Designing a minibinder against sporulation protein YabP

The target is sporulation protein YabP from a Bacillota bacterium.

Target sequence: MKGVLLLDDKKVAGNKHEVVLLNRERLTVDGIINVESFDEHEAILETEAGVLEIRGRQLHVKELNVDVGSLIIEGFIQSLEYTAEPGSKRKGLFGRLLK

Starting binder sequence: MRRRRVYRLPFDFYFEKRGDRTIIRAKREEYPPDNPELEEIYEEMKELREESKNDYREFLRRLFRIRRRYQRLKRRLERQ

In silico complex, binder last:
Amino acid sequence: MKGVLLLDDKKVAGNKHEVVLLNRERLTVDGIINVESFDEHEAILETEAGVLEIRGRQLHVKELNVDVGSLIIEGFIQSLEYTAEPGSKRKGLFGRLLK
Amino acid sequence: MRRRRVYRLPFDFYFEKRGDRTIIRAKREEYPPDNPELEEIYEEMKELREESKNDYREFLRRLFRIRRRYQRLKRRLERQ
Repeated sequence: MKGVLLLDDKKVAGNKHEVVLLNRERLTVDGIINVESFDEHEAILETEAGVLEIRGRQLHVKELNVDVGSLIIEGFIQSLEYTAEPGSKRKGLFGRLLK
Repeated sequence: MRRRRVYRLPFDFYFEKRGDRTIIRAKREEYPPDNPELEEIYEEMKELREESKNDYREFLRRLFRIRRRYQRLKRRLERQ
């Protein structure tokens, strides 16, 4: 295994976005451009594939890899929803939240 | 003449709960920047880490903002 030895994953960091959900208890998300909000019940993440809204209970971040833009989130996952398309005008200020 | 330059932010983080607080620990050791334009970004990251307290949500937001600046700079430098 030598993925770490390559250091850079240029293609993954540029346009790739993956979500891996294990047992509705651990969620790995990459391709994150920005974290709009995060609390125990909801996370709103801007990703290469759009705005992802994660809802659950006792959500917390376990790990963050800044270079690739990935988070490992633990807790109980209730739903995952893409609420805006990538590169489109964001509605976060008016469509979902005031700010 | 040119070695293979790999520009990366050496800031990966673990988040550990200690009672009511969340401790933010660096997962990877920082590397000194060997590019002056990156040094400013590294200093901002160091300051953010020193300021990390109980404001976990704000830490995440500020970190990704710094990351965006880094990525734009990295792309510019790697195009050379």

Every structure and binding outcome here is a prediction from a modeled interface, and none is measured.

The first variant is D12I+L60V+R67K. In the starting binder, Asp12 in the first strand hydrogen-bonds to target Asn65 and the Val66 backbone. On the binder's second helix, Leu60 rests on target Val35 and Phe38, while Arg67 bonds to the target backbone at Ile32, Val66, Asp67 and Val68. Predicted affinity increases, and this becomes the running best. Ile12 lies against target Asn65, Val60 against Val35 and Leu64, and Lys67 against Val66 and Asp67. Binder Phe11 gains packing and a backbone hydrogen bond with target Val66. Longer strand pairing may explain the gain, but no single swap can take the credit.

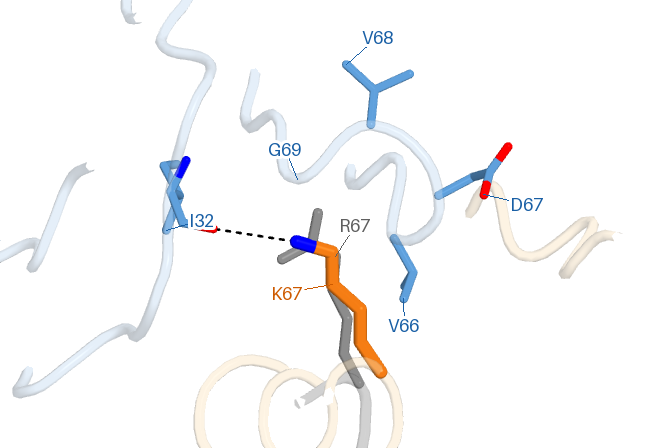
R67K near target Ile32 and Val66 to Gly69, with the old side chain gray, the new one orange and target residues blue. Here and below, any dashes link polar atoms that lie close in one sampled model; some don't hold up in repeat predictions, and the text doesn't count them.

R57S replaces a second-helix arginine that lies against target Phe38 and Asp39 and forms a salt bridge with Glu40. The swap is predicted to weaken binding. Ser57 only grazes Phe38, and binder Tyr56 loses its hydrogen bond to target Val61. A long, positive side chain probably suits this acidic patch better, and Arg57 stays.

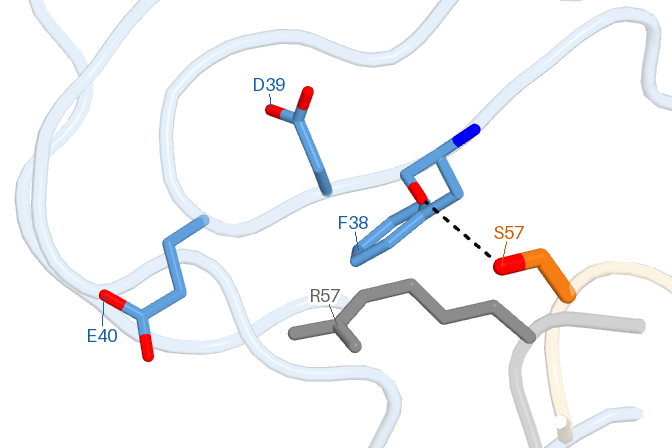
R57S beside target Phe38, Asp39 and Glu40.

On the same helix, L63A shortens a leucine that touches target Val66. Predicted affinity increases, and the swap is kept. Ala63 makes only glancing contact with target Leu64. The contacts do not explain the gain, though a smaller residue might let its neighbors settle more easily.

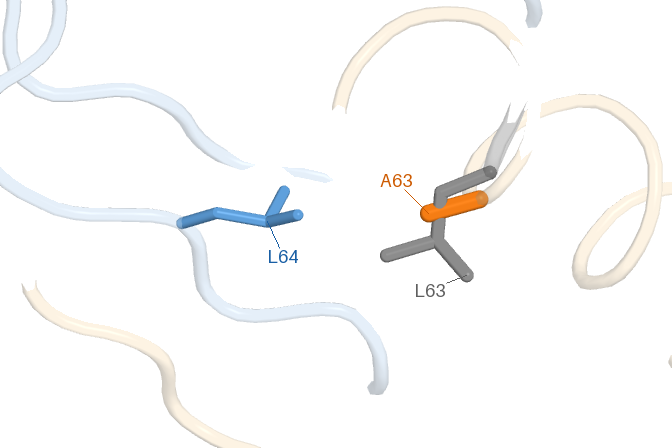
L63A near target Leu64, with the old binder overlaid on the new pose.

S52V changes a binder loop serine that has no lasting contact with the target. It is predicted to strengthen binding and joins the running best. Val52 also stays clear of the target, but binder Arg8 now rests on target Asp67, and the binder's Leu9 backbone hydrogen-bonds to that same residue. The effect appears indirect, perhaps through a change in how the binder sits.

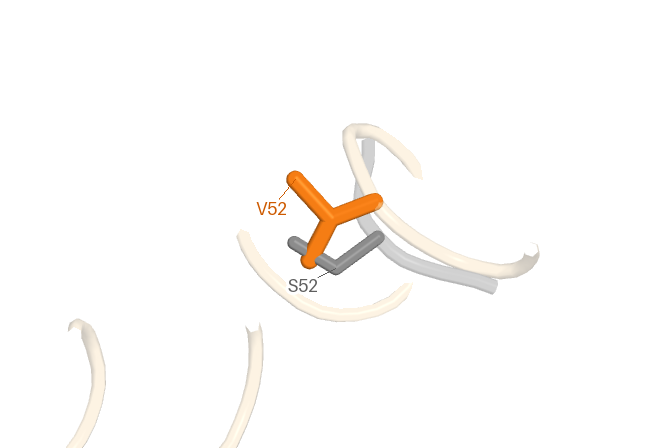
S52V, with no target residue near enough to show.

L9K puts a charge in place of the loop leucine that covers target Val66 and bonds through its backbone to Asp67. Predicted affinity decreases sharply. Lys9 has no stable hold on the target, binder Arg8 leaves Asp67, and binder Lys67 loses hydrogen bonds to the target backbone. Leucine's nonpolar contact probably anchors this loop, and it is retained.

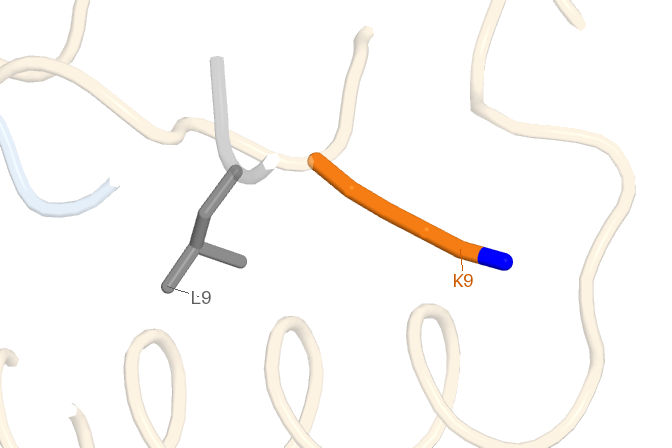
L9K, with the old binder overlaid on the new pose and no target residue in range.

In the binder's first strand, F13H alters a residue that pairs with the target Leu64 backbone and sets its ring against Leu64 and Val66. This is predicted to weaken binding greatly. His13 keeps the backbone bond but loses the packing, and the binder's Arg8–Leu9 loop loosens from target Asp67. The smaller, more polar ring likely covers these hydrophobic residues poorly, so Phe13 stays.

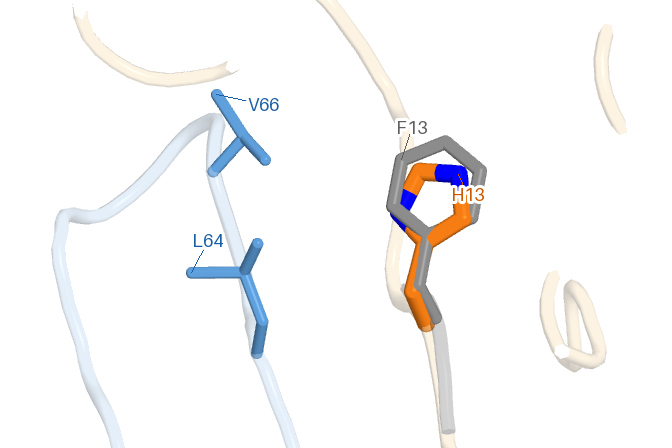
F13H beside target Leu64 and Val66.

Y56L replaces a second-helix tyrosine that touches target His60 and Val61 and hydrogen-bonds to the Val61 backbone. Predicted affinity decreases steeply, and the swap is dropped. Leu56 reaches target Phe38 and Val61, but its side chain cannot make that bond, and the binder's Arg8–Leu9 loop also loses contacts. Tyrosine's ring and hydroxyl may both help position the helix.

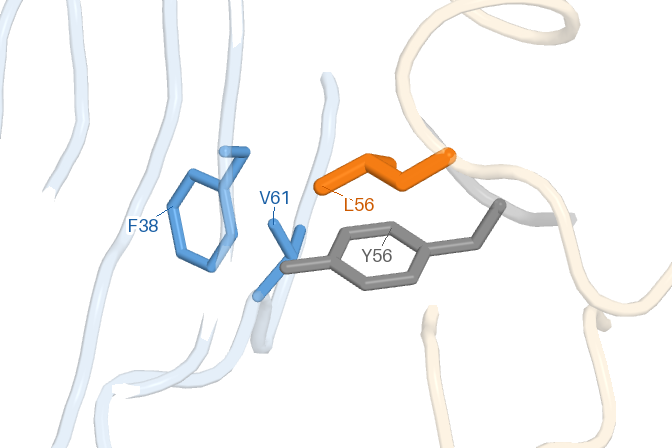
Y56L near target Phe38 and Val61, with the old binder overlaid on the new pose.

Next is F11W, at a strand position where phenylalanine both leans on target Val66 and pairs with its backbone. The variant is predicted to weaken binding substantially and is set aside. Trp11 keeps only the backbone bond, while binder Arg8 and Leu9 lose their contacts with target Asp67. The site may be sensitive to side-chain shape, with the indole a poor fit.

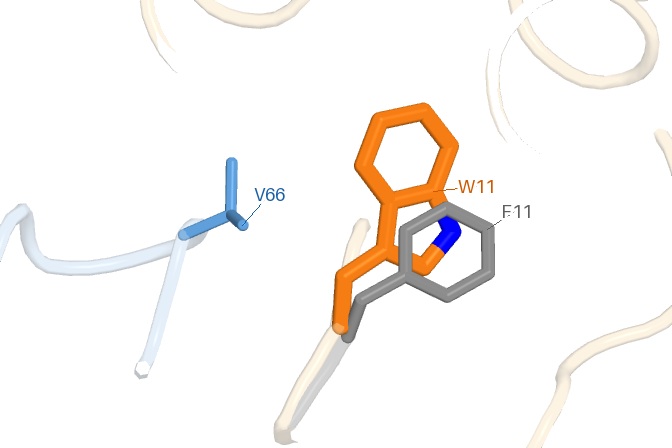
F11W beside target Val66.

R8K exchanges the loop arginine resting on target Asp67 for another positive residue. Predicted affinity decreases by a wide margin, so Arg8 remains. Lys8 makes no persistent contact, and binder Leu9 and Lys67 lose hydrogen bonds to the target backbone. Charge alone seems insufficient, and arginine's reach and flat guanidinium group may matter.

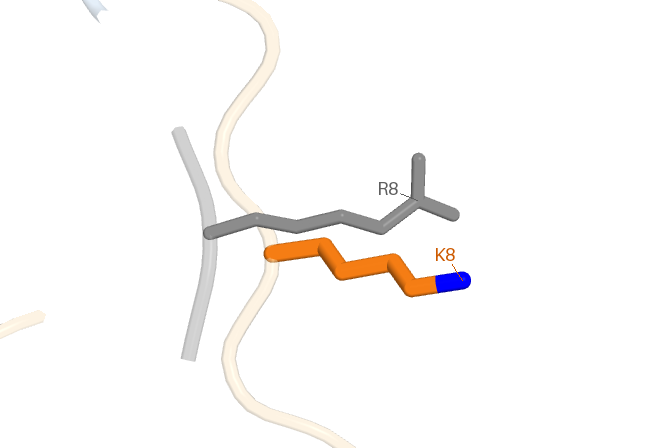
R8K, with the old binder overlaid on the new pose and no target residue in range.

F15Y+Y56W+R57K changes the strand and helix together. Binder Phe15 lies along target Val61 to Leu64 and pairs with the Lys62 backbone, Tyr56 meets target His60 and Val61, and Arg57 meets target Phe38 and Asp39. The combination is predicted to weaken binding severely and is discarded. The binder cannot be placed reliably, so its new contacts are unknown. Enlarging both rings near target Val61 may cause crowding, but the swaps cannot be judged separately.

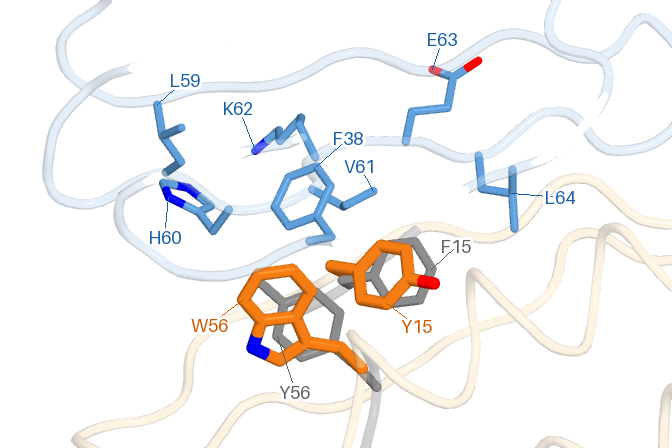
F15Y and Y56W near target Phe38 and Leu59 to Leu64.

Q71E adds a negative charge to the second helix, where the glutamine has no regular target contact. Predicted affinity increases, making this the running best. Glu71 has no regular contact either, so the contacts leave the gain unexplained. One possibility is better charge balance within this arginine-rich helix.

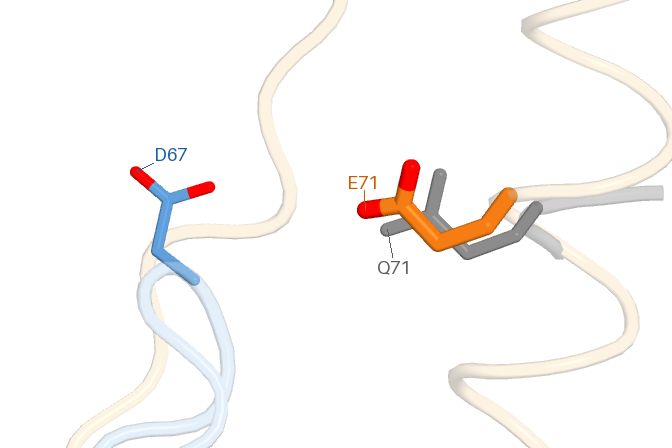
Q71E, shown with target Asp67.

The next variant is F13P+K27I+K67R. Binder Phe13 pairs with target Leu64 and covers Leu64 and Val66, while Lys27 in the binder's second strand has no stable target partner. Binder Lys67 bonds to the target backbone at Val66 and Asp67. Predicted affinity decreases greatly, and the running best stands. No dependable binding pose emerges. Proline is a plausible cause, since it removes both the aromatic ring and the amide hydrogen used in strand pairing, but its effect is not isolated.

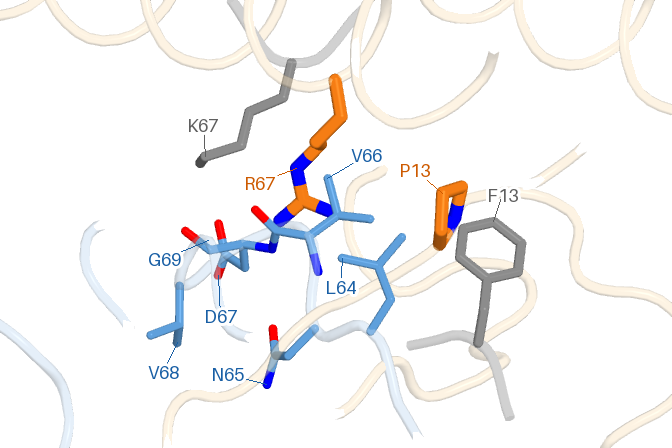
K67R and F13P near target Leu64 to Gly69, with the variant overlaid on the earlier pose.

F11Y adds a hydroxyl to the binder ring that sits on target Val66. It is predicted to weaken binding markedly and is not kept. Tyr11 preserves both the packing and the backbone bond, so the contacts do not account for the loss. A closely fitted site might have no room or polar partner for the hydroxyl.

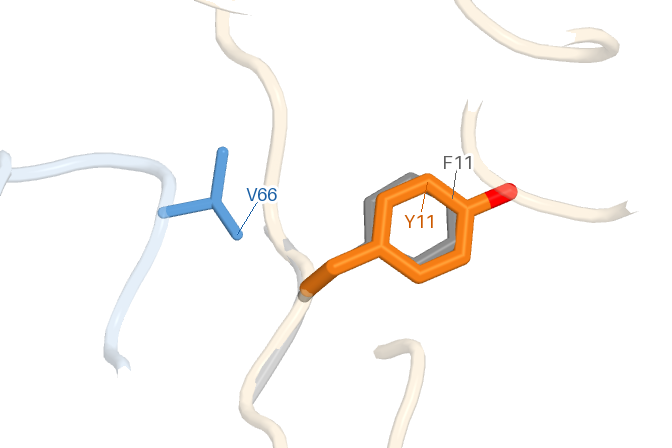
F11Y beside target Val66.

R8L places a nonpolar residue where arginine now both touches target Asp67 and forms a salt bridge with it. Predicted affinity decreases heavily, and the swap is rejected. The model finds no reliable placement for this variant. Leucine cannot pair with a carboxylate, which fits a specific need for arginine here.

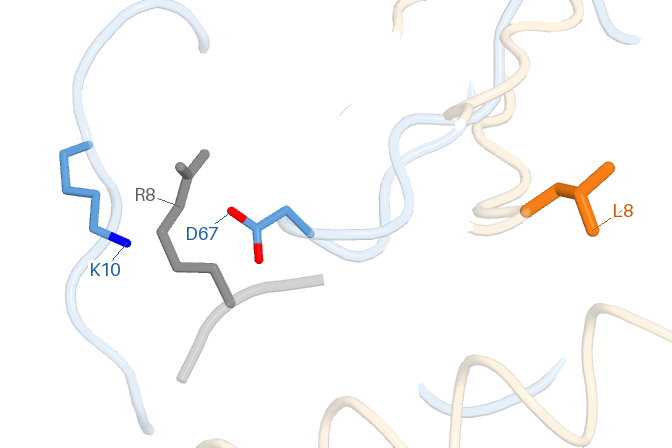
R8L near target Lys10 and Asp67, with the variant overlaid on the earlier pose.

With L9N, a neutral polar residue replaces the leucine that contacts target Val66 and Asp67. This is predicted to weaken binding considerably, so Leu9 stays. Asn9 makes no lasting contact, and binder Arg8 loses its salt bridge to Asp67. As with lysine, the loop's backbone bonds seem to depend on a hydrophobic side chain holding it in place.

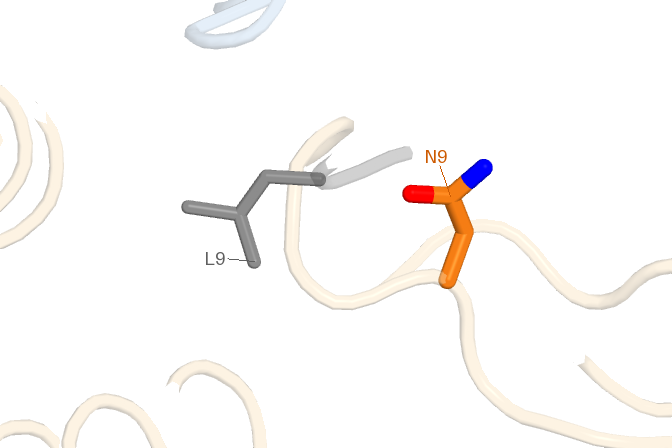
L9N, with the old binder overlaid on the new pose and no target residue in range.

R8I brings a beta-branched side chain to the position salt-bridged to target Asp67. Predicted affinity decreases sharply, leaving the running best unchanged. Ile8 does not engage the target, the binder shifts, and its Leu9 loses a hydrogen bond to Asp67. Together with lysine and leucine, this suggests that arginine's shape and charge both help secure the loop.

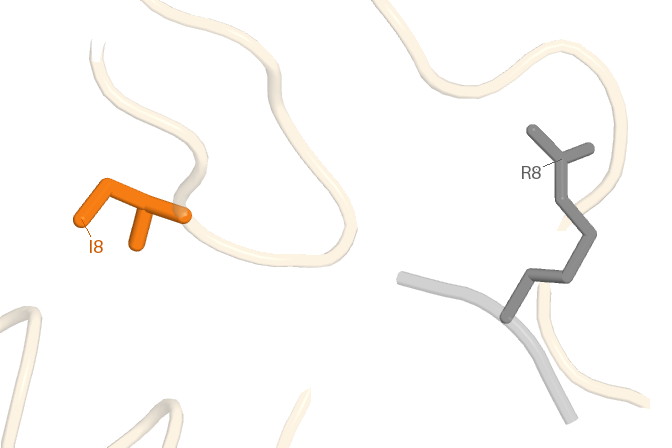
R8I, with the old binder overlaid on the new pose and no target residue in range.

F11L trades the aromatic ring on target Val66 for an aliphatic side chain. The swap is predicted to weaken binding greatly and is dropped. Leu11 keeps its Val66 contacts and also touches target Asp67, but binder Arg8 loses Asp67 and binder Leu9 loses Val66. Given the tryptophan and tyrosine results, phenylalanine's exact shape probably matters more than hydrophobicity alone.

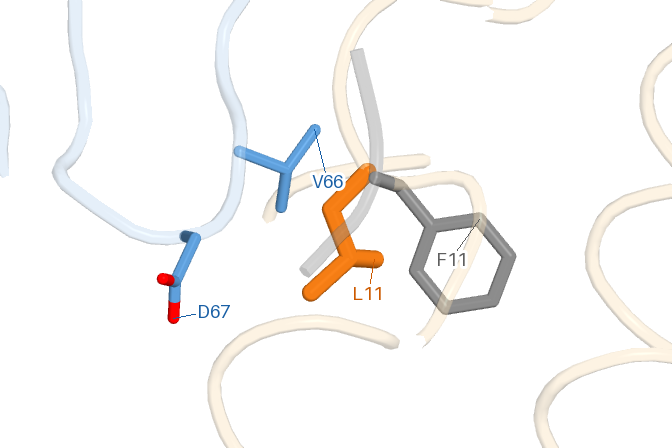
F11L beside target Val66 and Asp67.

In Y14F+F15R+F64W, the strand residues being replaced are Tyr14, on target Glu63, and Phe15, along target Val61 to Leu64. The binder's helical Phe64 sits among target Ile32, Val35, Leu64, Gly69 and Leu71. Predicted affinity decreases steeply, and the variant is not kept. Phe14 still touches Glu63, and Arg15 keeps its backbone pairing but lies on target His60 and Val61, leaving Leu64. Trp64 adds target Asn34, Ser70 and a bond to the Ile32 backbone, yet the pose moves and the binder loop loses contacts with target Asp67. Lost hydrophobic cover or added bulk could be responsible, and this variant cannot distinguish them.

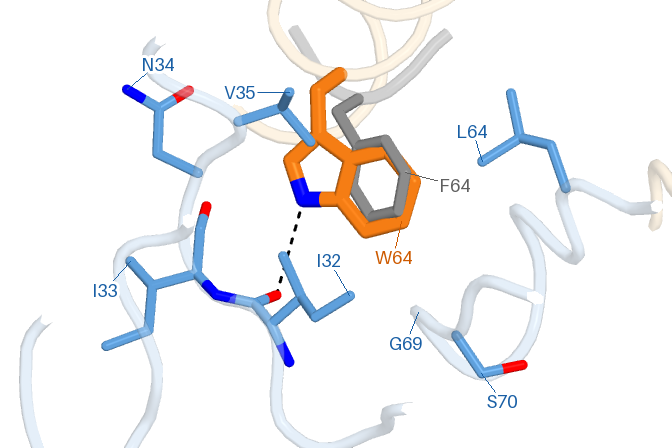
F64W among target Ile32 to Val35, Leu64, Gly69 and Ser70.

The best design overall carries D12I+S52V+L60V+L63A+R67K+Q71E, and its predicted affinity is far above that of the start.

Final binder sequence: MRRRRVYRLPFIFYFEKRGDRTIIRAKREEYPPDNPELEEIYEEMKELREEVKNDYREFVRRAFRIKRRYERLKRRLERQ

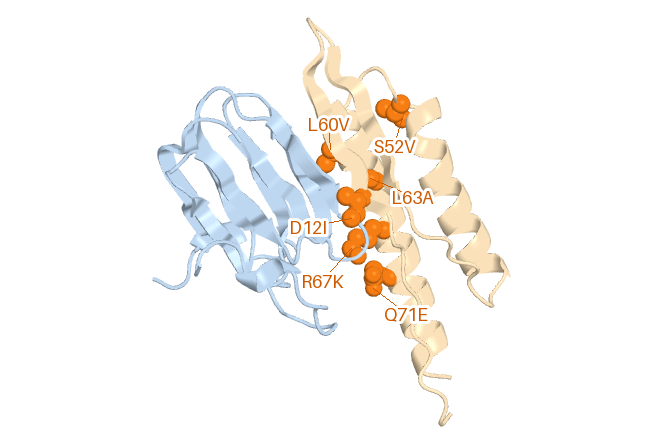
The final complex, with the target pale blue, the binder pale orange and side chains that differ from the start as orange spheres.

The predictions favor a binder whose backbone at positions 9, 11, 13 and 15 pairs with target Asp67, Val66, Leu64 and Lys62, respectively. Along that stretch, binder Leu9, Phe11, Phe13 and Phe15 cover the target's Val66, Leu64 and Val61, and binder Arg8 forms a salt bridge with Asp67. On the binder's second helix, they favor Tyr56 against target Val61 and a long, positive Arg57 by target Phe38 and Asp39. Binder Phe64 fills the hydrophobic patch around target Val35, and binder Lys67 bonds to the target backbone, although these two and Phe15 are varied only in combinations. A small Ala63, along with Val52 and Glu71 outside the contact surface, also suits the binder, apparently indirectly.

The predictions argue against polar residues at binder positions 9 and 13, shorter side chains at 56 and 57, and even conservative replacements for Arg8 or Phe11. Many of the large predicted losses coincide with the Arg8–Leu9 loop loosening from target Asp67, so that contact is worth checking after any swap, however distant.